Mutating a minibinder against an archaeal type-4 uracil-DNA glycosylase

The starting design is a 64-residue minibinder that lays two helices against a mostly helical surface of its target, a type-4 uracil-DNA glycosylase from Archaea. Every structure and binding outcome here comes from computation, with nothing measured.

Target: MTLEELHEVIKNCTRCPLHKTRRNAVPGEGDIKLGIMIVGEAPGASEDEVGRPFVGAAGQLLTKTLAELGIQRGDVYITNVVKCRPPGNRPPAREEAAACLPYLLKQISILKPKRVVALGAVSAKTLLGLVGKEVEKVGDVRGRCYPGKIAGVQLEICVTYHPAAVLRNPRLGEDFRRDIATFFKGGLDRYF

Starting design: LPPAWRPVFRAAAFFQRLLAEVNRLDERGASRSTVIRLFNEAPDRALALARRLMREYDEERRRQ

Here is the predicted structure of the unmutated complex.
Amino acid sequence: MTLEELHEVIKNCTRCPLHKTRRNAVPGEGDIKLGIMIVGEAPGASEDEVGRPFVGAAGQLLTKTLAELGIQRGDVYITNVVKCRPPGNRPPAREEAAACLPYLLKQISILKPKRVVALGAVSAKTLLGLVGKEVEKVGDVRGRCYPGKIAGVQLEICVTYHPAAVLRNPRLGEDFRRDIATFFKGGLDRYF
Amino acid sequence: LPPAWRPVFRAAAFFQRLLAEVNRLDERGASRSTVIRLFNEAPDRALALARRLMREYDEERRRQ
């Protein structure tokens, strides 16, 4: 199965109640050229409207941060744990995650990233939970990468804040930018 | 994530085993339509397991 075929399945998905309230499912976008996948929590209002991940204010901060490092957004595969917007941007429920998580696992199986950058608590807890690591606070695990095996792929899970949290509390911005710089610096050398 | 999410991770483990089996079939030259069908069926099986485990978890909590 190709990534394009999987994206079509996701766009037409009715496996959980979120399909009843979404405008567009948001499968993901970009290339695995750098061996790096970025995973957020769920689509927000802007993402839901246009069907693309990380296009609202938080997404613009992420894109700007990558650009400052000389990284084109299109060279990174970007997605979320849950592909459909929860009403009111609430965190996804466990049933919604259970229905949707197979898609993230399929994306990892197809793309075979060397690194998965988890943005925020939901993403970090989900990805680290898949490898048996419990997390109470993002601040305790951010700035580091943890080895694990997901969907048959040996990789590193690297954690930082969600850019929406940085917008709400600019004091997190230095750590966020440093984390992103760290996670992308070593990965480029390994793929060439 | 809270203990109530343990069923989600148990179902994810089951799904990963199904996914490995589908990938092996694909590598051994199974037809494209067979691989796609199994790929599409696996998430339904994992969700059914997740729902059953969530019901069992919730029932156990209510008994305590």

The binder's first helix runs from target Arg94 past Leu105 to Ser109. Its second helix forms salt bridges with target Glu5, Arg15, Arg94 and Glu95. Each round makes one mutation in the template, the best binder so far, and is judged against it.

Problem 1. Hypothetically, would Leu1Gln make this binder worse at binding the target or better?

Solution. Neither, by prediction, so the template stays. Leu1, in the binder's opening loop, rests against target Lys125, whereas glutamine finds no lasting partner. Binder Trp5 also leaves target Ala93. These contacts seem to contribute little.

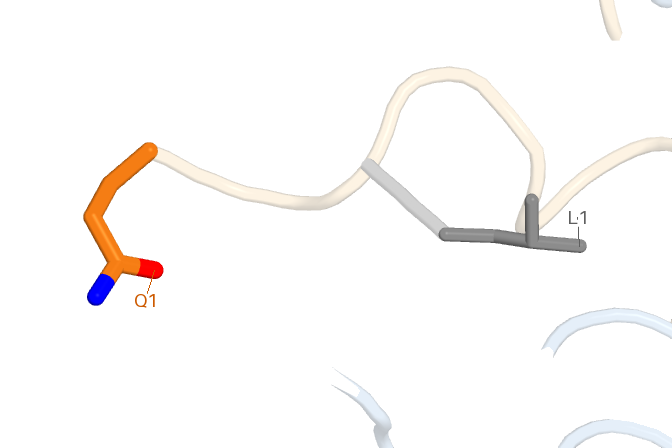
Leu1Gln is overlaid with the old side chain gray and the new one orange; target residues, blue elsewhere, are too distant to be drawn. Only one of the repeated predictions is pictured each time, with dashes for its possible hydrogen bonds; the text goes by what most predictions agree on, which may be fewer bonds.

Problem 2. Is Arg32Met an upgrade?

Solution. No, a predicted downgrade. Arg32, on the binder's second helix, forms a salt bridge with target Glu5. Methionine holds no contact, and binder Pro43 slips off target Lys106. The acidic group probably needs a polar partner.

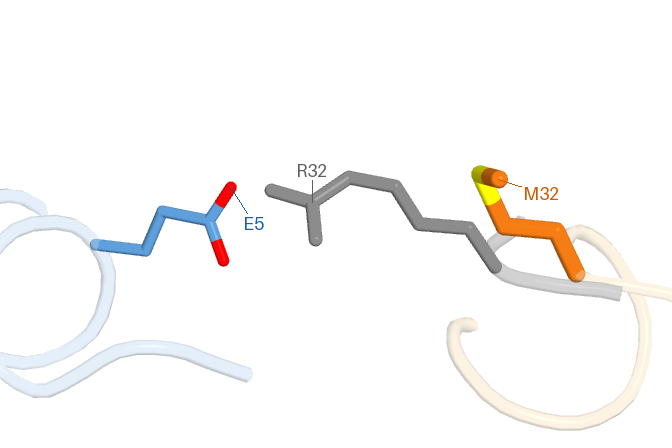
Arg32Met is shown with target Glu5.

Problem 3. If Leu47Phe were made, would binding to the target suffer?

Solution. No, it is expected to hold steady, and leucine stays. On the second helix, Leu47 covers target Ala98 and Ala99. The larger ring also reaches target Arg15 and Glu95, but binder Pro43 loses its backbone hydrogen bond to that arginine. Gain and loss may cancel.

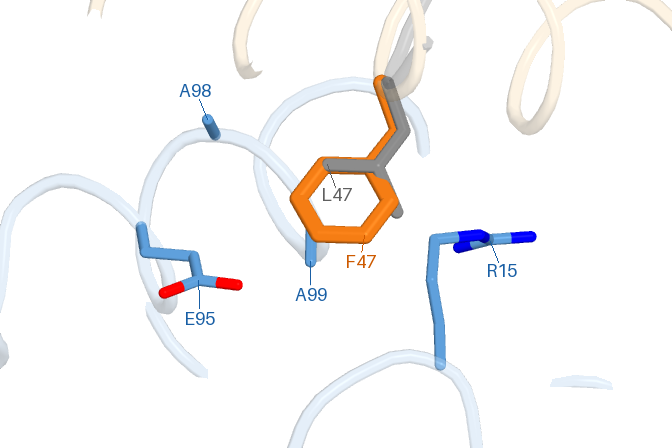
Leu47Phe is shown with target Arg15, Glu95, Ala98 and Ala99.

Problem 4. Does Arg32Leu push the binder's affinity up or down?

Solution. Sharply down, in the prediction. Leucine cannot replace the salt bridge to target Glu5, and the variant cannot be placed reliably on the target. As with methionine, a hydrophobic side chain seems a poor neighbor for that carboxylate.

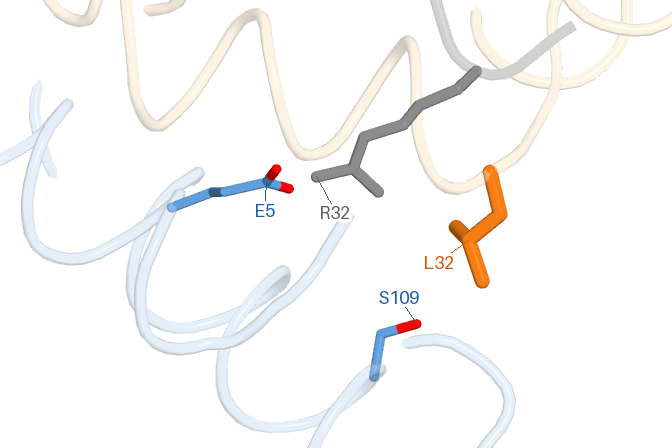
Arg32Leu is laid onto the earlier pose beside target Glu5 and Ser109.

Problem 5. Would Phe15Trp make this binder worse or better at binding?

Solution. Far worse, as modelled. Phe15, on the first helix, lies against target Pro102, Leu105 and Lys106. With tryptophan, the binder's placement becomes uncertain. The double ring may be too bulky for a site that accommodates phenylalanine.

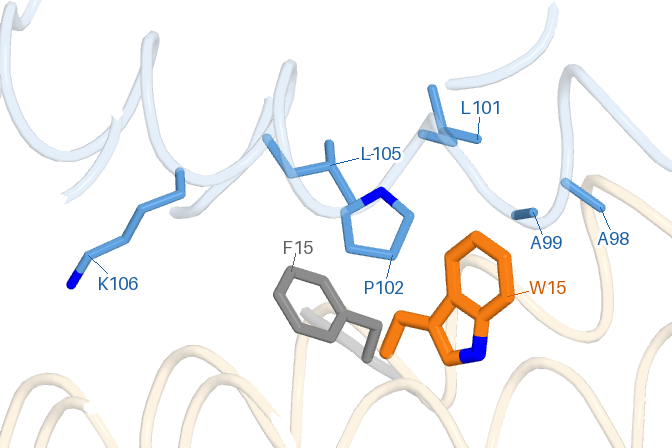
Phe15Trp is shown among target residues including Pro102, Leu105 and Lys106.

Problem 6. Is Gln16Tyr an upgrade?

Solution. No, a large computed downgrade. Gln16, on the first helix, touches target Leu105 and Ala151 and hydrogen bonds to the latter's backbone. Tyrosine lies against target Ala151 and Gly152, giving up Leu105 and the hydrogen bond. Elsewhere, binder Arg6 gains a salt bridge to target Glu134, while binder Pro43 leaves target Lys106. The new bridge apparently cannot make up for a well-placed amide.

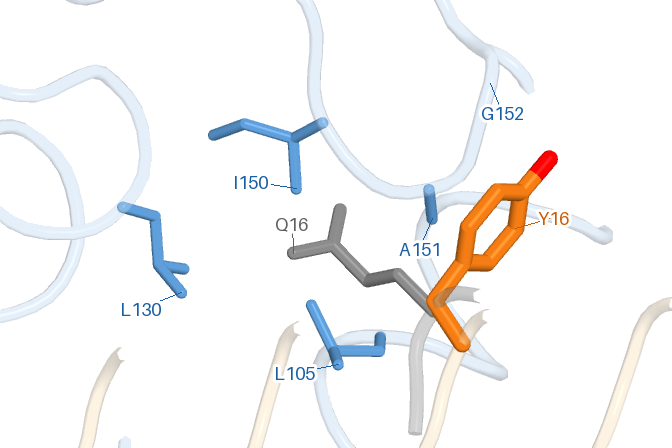
Gln16Tyr is shown with target Leu105, Leu130, Ile150, Ala151 and Gly152.

Problem 7. If Ala12Asp were made, would binding suffer?

Solution. Yes, predicted binding suffers badly. Ala12, on the first helix, only grazes target Leu101, Leu105 and Leu130, and the aspartate variant has no dependable bound arrangement. Burying a charge among leucines probably costs its hydration and offers nothing in return.

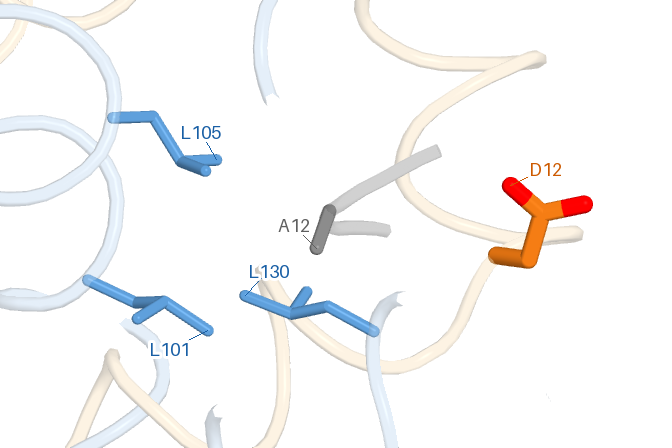
Ala12Asp is laid onto the earlier pose near target Leu101, Leu105 and Leu130.

Problem 8. Which way does Val35Phe move affinity, up or down?

Solution. Far down, by computation. Val35, on the second helix, has no persistent target contact, and the variant's placement is unresolved, so contacts do not explain the result. The ring may simply need more room than there is.

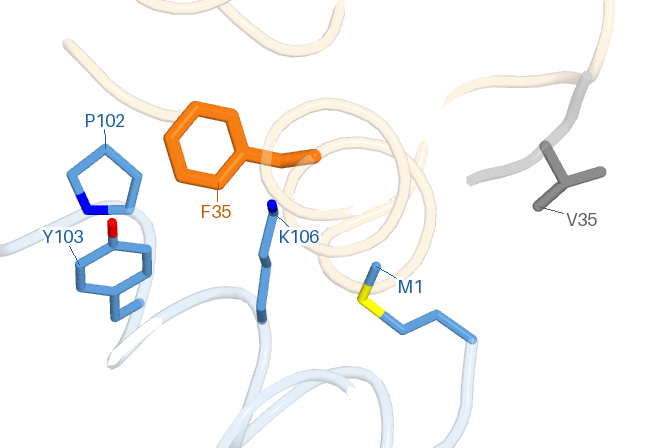
Val35Phe is laid onto the earlier pose near target Met1, Pro102, Tyr103 and Lys106.

Problem 9. Hypothetically, would Ile36Leu make binding worse or better?

Solution. Neither, as predicted, and isoleucine stays. Both isomers reach from the second helix to target Met1, suggesting that the branching matters little. Meanwhile, binder Pro43 trades its backbone hydrogen bond to target Arg15 for packing against it.

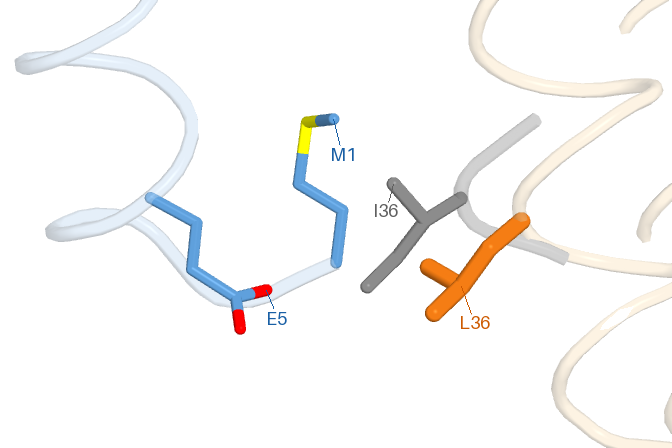
Ile36Leu is shown with target Met1 and Glu5.

Problem 10. Is Phe15Asp an upgrade?

Solution. No, a severe predicted downgrade. The ring that covers target Pro102, Leu105 and Lys106 gives way to a short, charged group, and no trustworthy pose emerges. Together with the tryptophan result, this suggests that the site needs a hydrophobic group of a particular size.

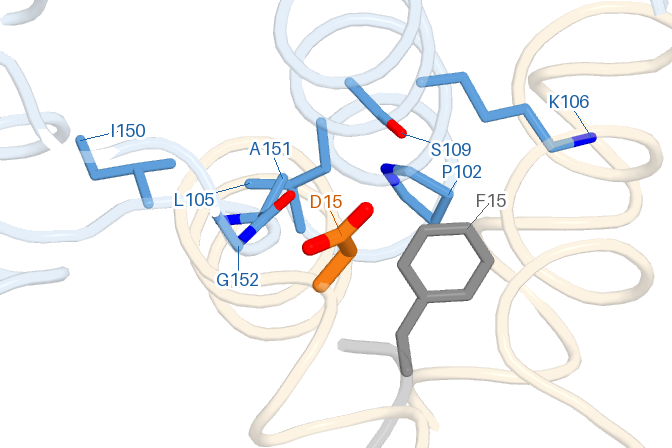
Phe15Asp is laid onto the earlier pose among target residues including Pro102, Leu105 and Lys106.

Problem 11. If Arg32Ser were made, would binding suffer?

Solution. No, modelled binding actually improves, and this variant becomes the template. Serine replaces the salt bridge to target Glu5 with a hydrogen bond. Binder Leu1 gains a backbone-to-backbone hydrogen bond with target Val135, binder Leu19 meets target Leu105, and binder Asn23 hydrogen bonds to target Lys106. In exchange, binder Phe15 leaves that lysine, and binder Phe39 and Pro43 lose backbone hydrogen bonds to target Lys106 and Arg15, respectively. Unlike methionine and leucine, serine keeps a polar link to the glutamate, and its small size may let the helices settle differently.

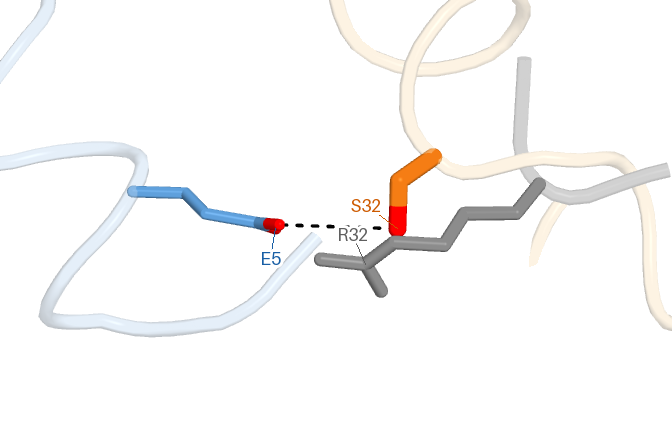
Arg32Ser is shown with target Glu5.

Problem 12. Does Asn23Gln push affinity up or down?

Solution. Down, the prediction says. Asn23, on the first helix, hydrogen bonds to target Lys106 and Ser109, and glutamine keeps neither link. Binder Leu19 leaves target Leu105 and Lys106, and binder Leu1 leaves target Val135, although binder Phe15 and Pro43 recover the contacts lost in the previous round. The extra methylene probably carries the amide out of position.

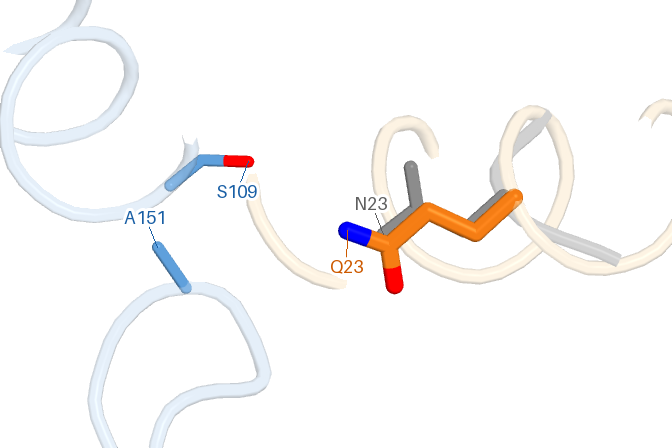
Asn23Gln is overlaid beside target Ser109 and Ala151.

Problem 13. Would Met54Gln make this binder worse or better at binding?

Solution. Much worse, as computed. Met54, late in the second helix, nestles against target Arg94 and Glu95, while glutamine makes no stable contact. Binder Leu47 also comes away from target Ala98 and Ala99, and binder Leu1 from target Val135. Charged residues have nonpolar stems, and methionine may secure this end of the helix by covering them.

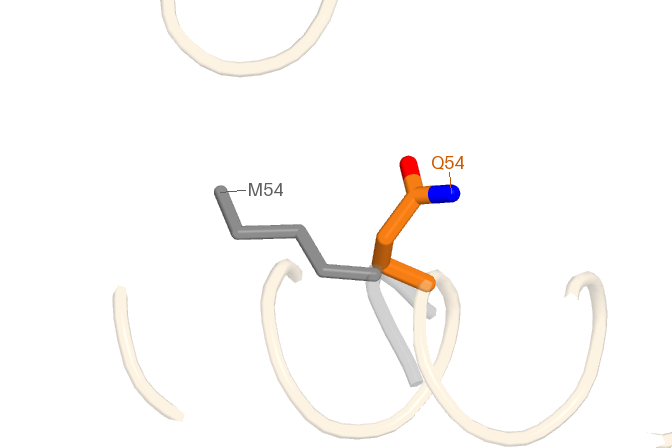
Met54Gln is shown with the old binder laid onto the new pose.

Problem 14. Is Asn40Gln an upgrade?

Solution. No, more of a predicted sidegrade, so asparagine stays. This second-helix position keeps its backbone hydrogen bond to target Arg15, which may explain the tolerance. Glutamine adds a contact with target Val9, while binder Leu1 loses its bond to target Val135.

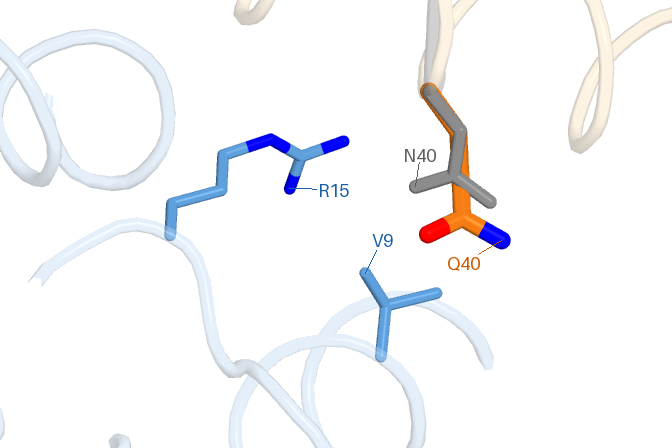
Asn40Gln is shown with target Val9 and Arg15.

Problem 15. If Pro43Ile were made, would binding suffer?

Solution. No, it is expected to improve, and the mutation joins Arg32Ser in the template. Pro43, within the second helix, touches target Arg15 and Pro102. Isoleucine keeps both and adds target Tyr103. Binder Asn40 gains a hydrogen bond to target Arg15, and binder Arg51 gains one to that residue's backbone, though binder Leu1 loses its bond to target Val135. The benefit may come from broader hydrophobic contact, or from restoring the backbone NH that proline denies a helix.

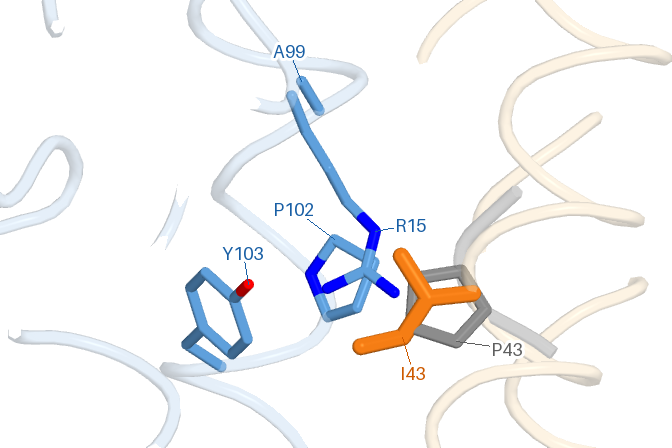
Pro43Ile is shown with target Arg15, Ala99, Pro102 and Tyr103.

Problem 16. Does Ala4Tyr send affinity up or down?

Solution. In neither direction, it seems from the prediction, so alanine stays. Ala4, early in the first helix, hydrogen bonds through its backbone to target Arg94. Tyrosine keeps that bond and leans on the arginine, a gain perhaps offset as binder Leu1 and Trp5 leave target Lys125 and Ala93, respectively.

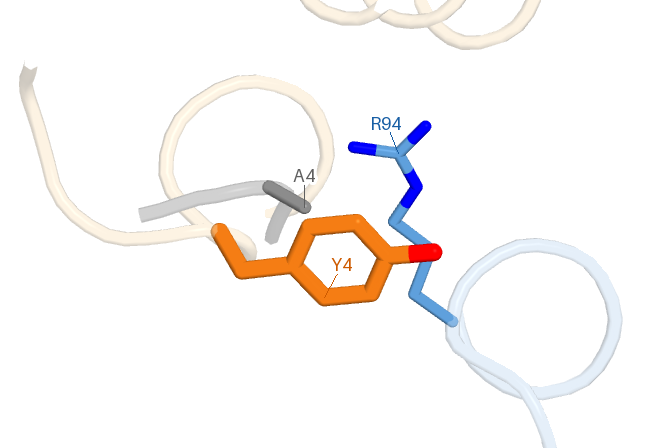
Ala4Tyr is shown with target Arg94.

Problem 17. Hypothetically, would Leu47Ile make binding worse or better?

Solution. Neither, as modelled, and the template is unchanged. Isoleucine keeps target Ala99 and trades target Ala98 for Arg15. Given the similar result with phenylalanine, this second-helix position appears to accept several hydrophobic shapes.

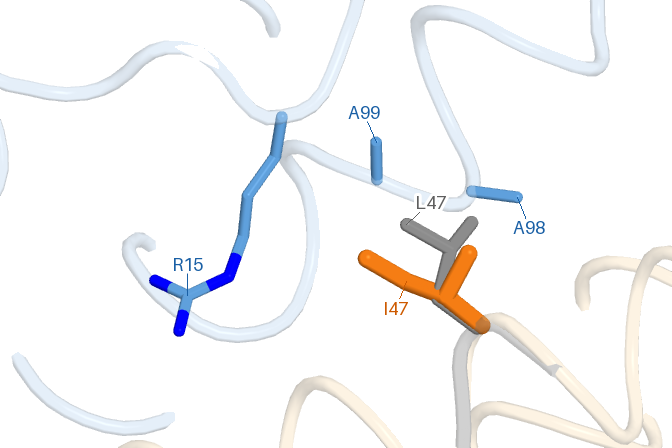
Leu47Ile is shown with target Arg15, Ala98 and Ala99.

The best design overall carries Arg32Ser and Pro43Ile. It is predicted to bind far better than the starting design, and its interface is modelled with confidence.

Final design: LPPAWRPVFRAAAFFQRLLAEVNRLDERGASSSTVIRLFNEAIDRALALARRLMREYDEERRRQ

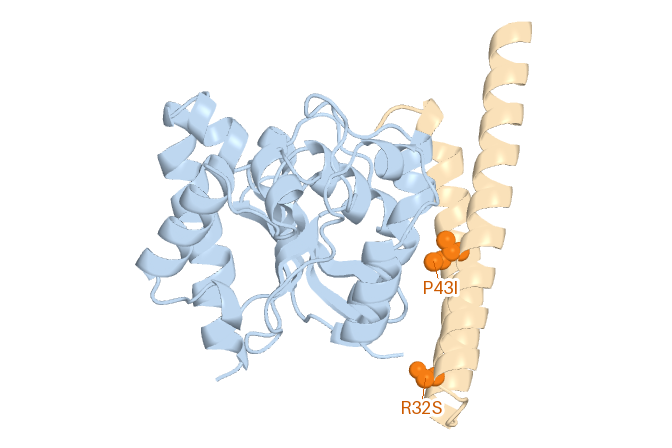
The final complex shows the target in pale blue and the binder in pale orange, with the Arg32Ser and Pro43Ile side chains as orange spheres.

Against this target, the predictions favor a closely fitted hydrophobic center: binder Phe15 against target Pro102 and Leu105, binder Ile43 against target Arg15, Pro102 and Tyr103, and binder Met54 across target Arg94 and Glu95. Binder positions 36 and 47 accept the hydrophobic alternatives tried, and positions 1, 4 and 40 also tolerate change. Binder Trp5, Val8, Phe9 and Phe39 add packing, and binder Asp44, Arg51 and Asp58 add salt bridges, though no round tests their importance.

Around that center, the predictions favor polar side chains of suitable reach: binder Gln16 for the backbone of target Ala151, binder Asn23 for target Lys106 and Ser109, and binder Ser32 for target Glu5. On the binder, they argue against aspartate at 12 or 15, tryptophan at 15, tyrosine at 16, phenylalanine at 35, a hydrophobic residue at 32, and glutamine at 23 or 54.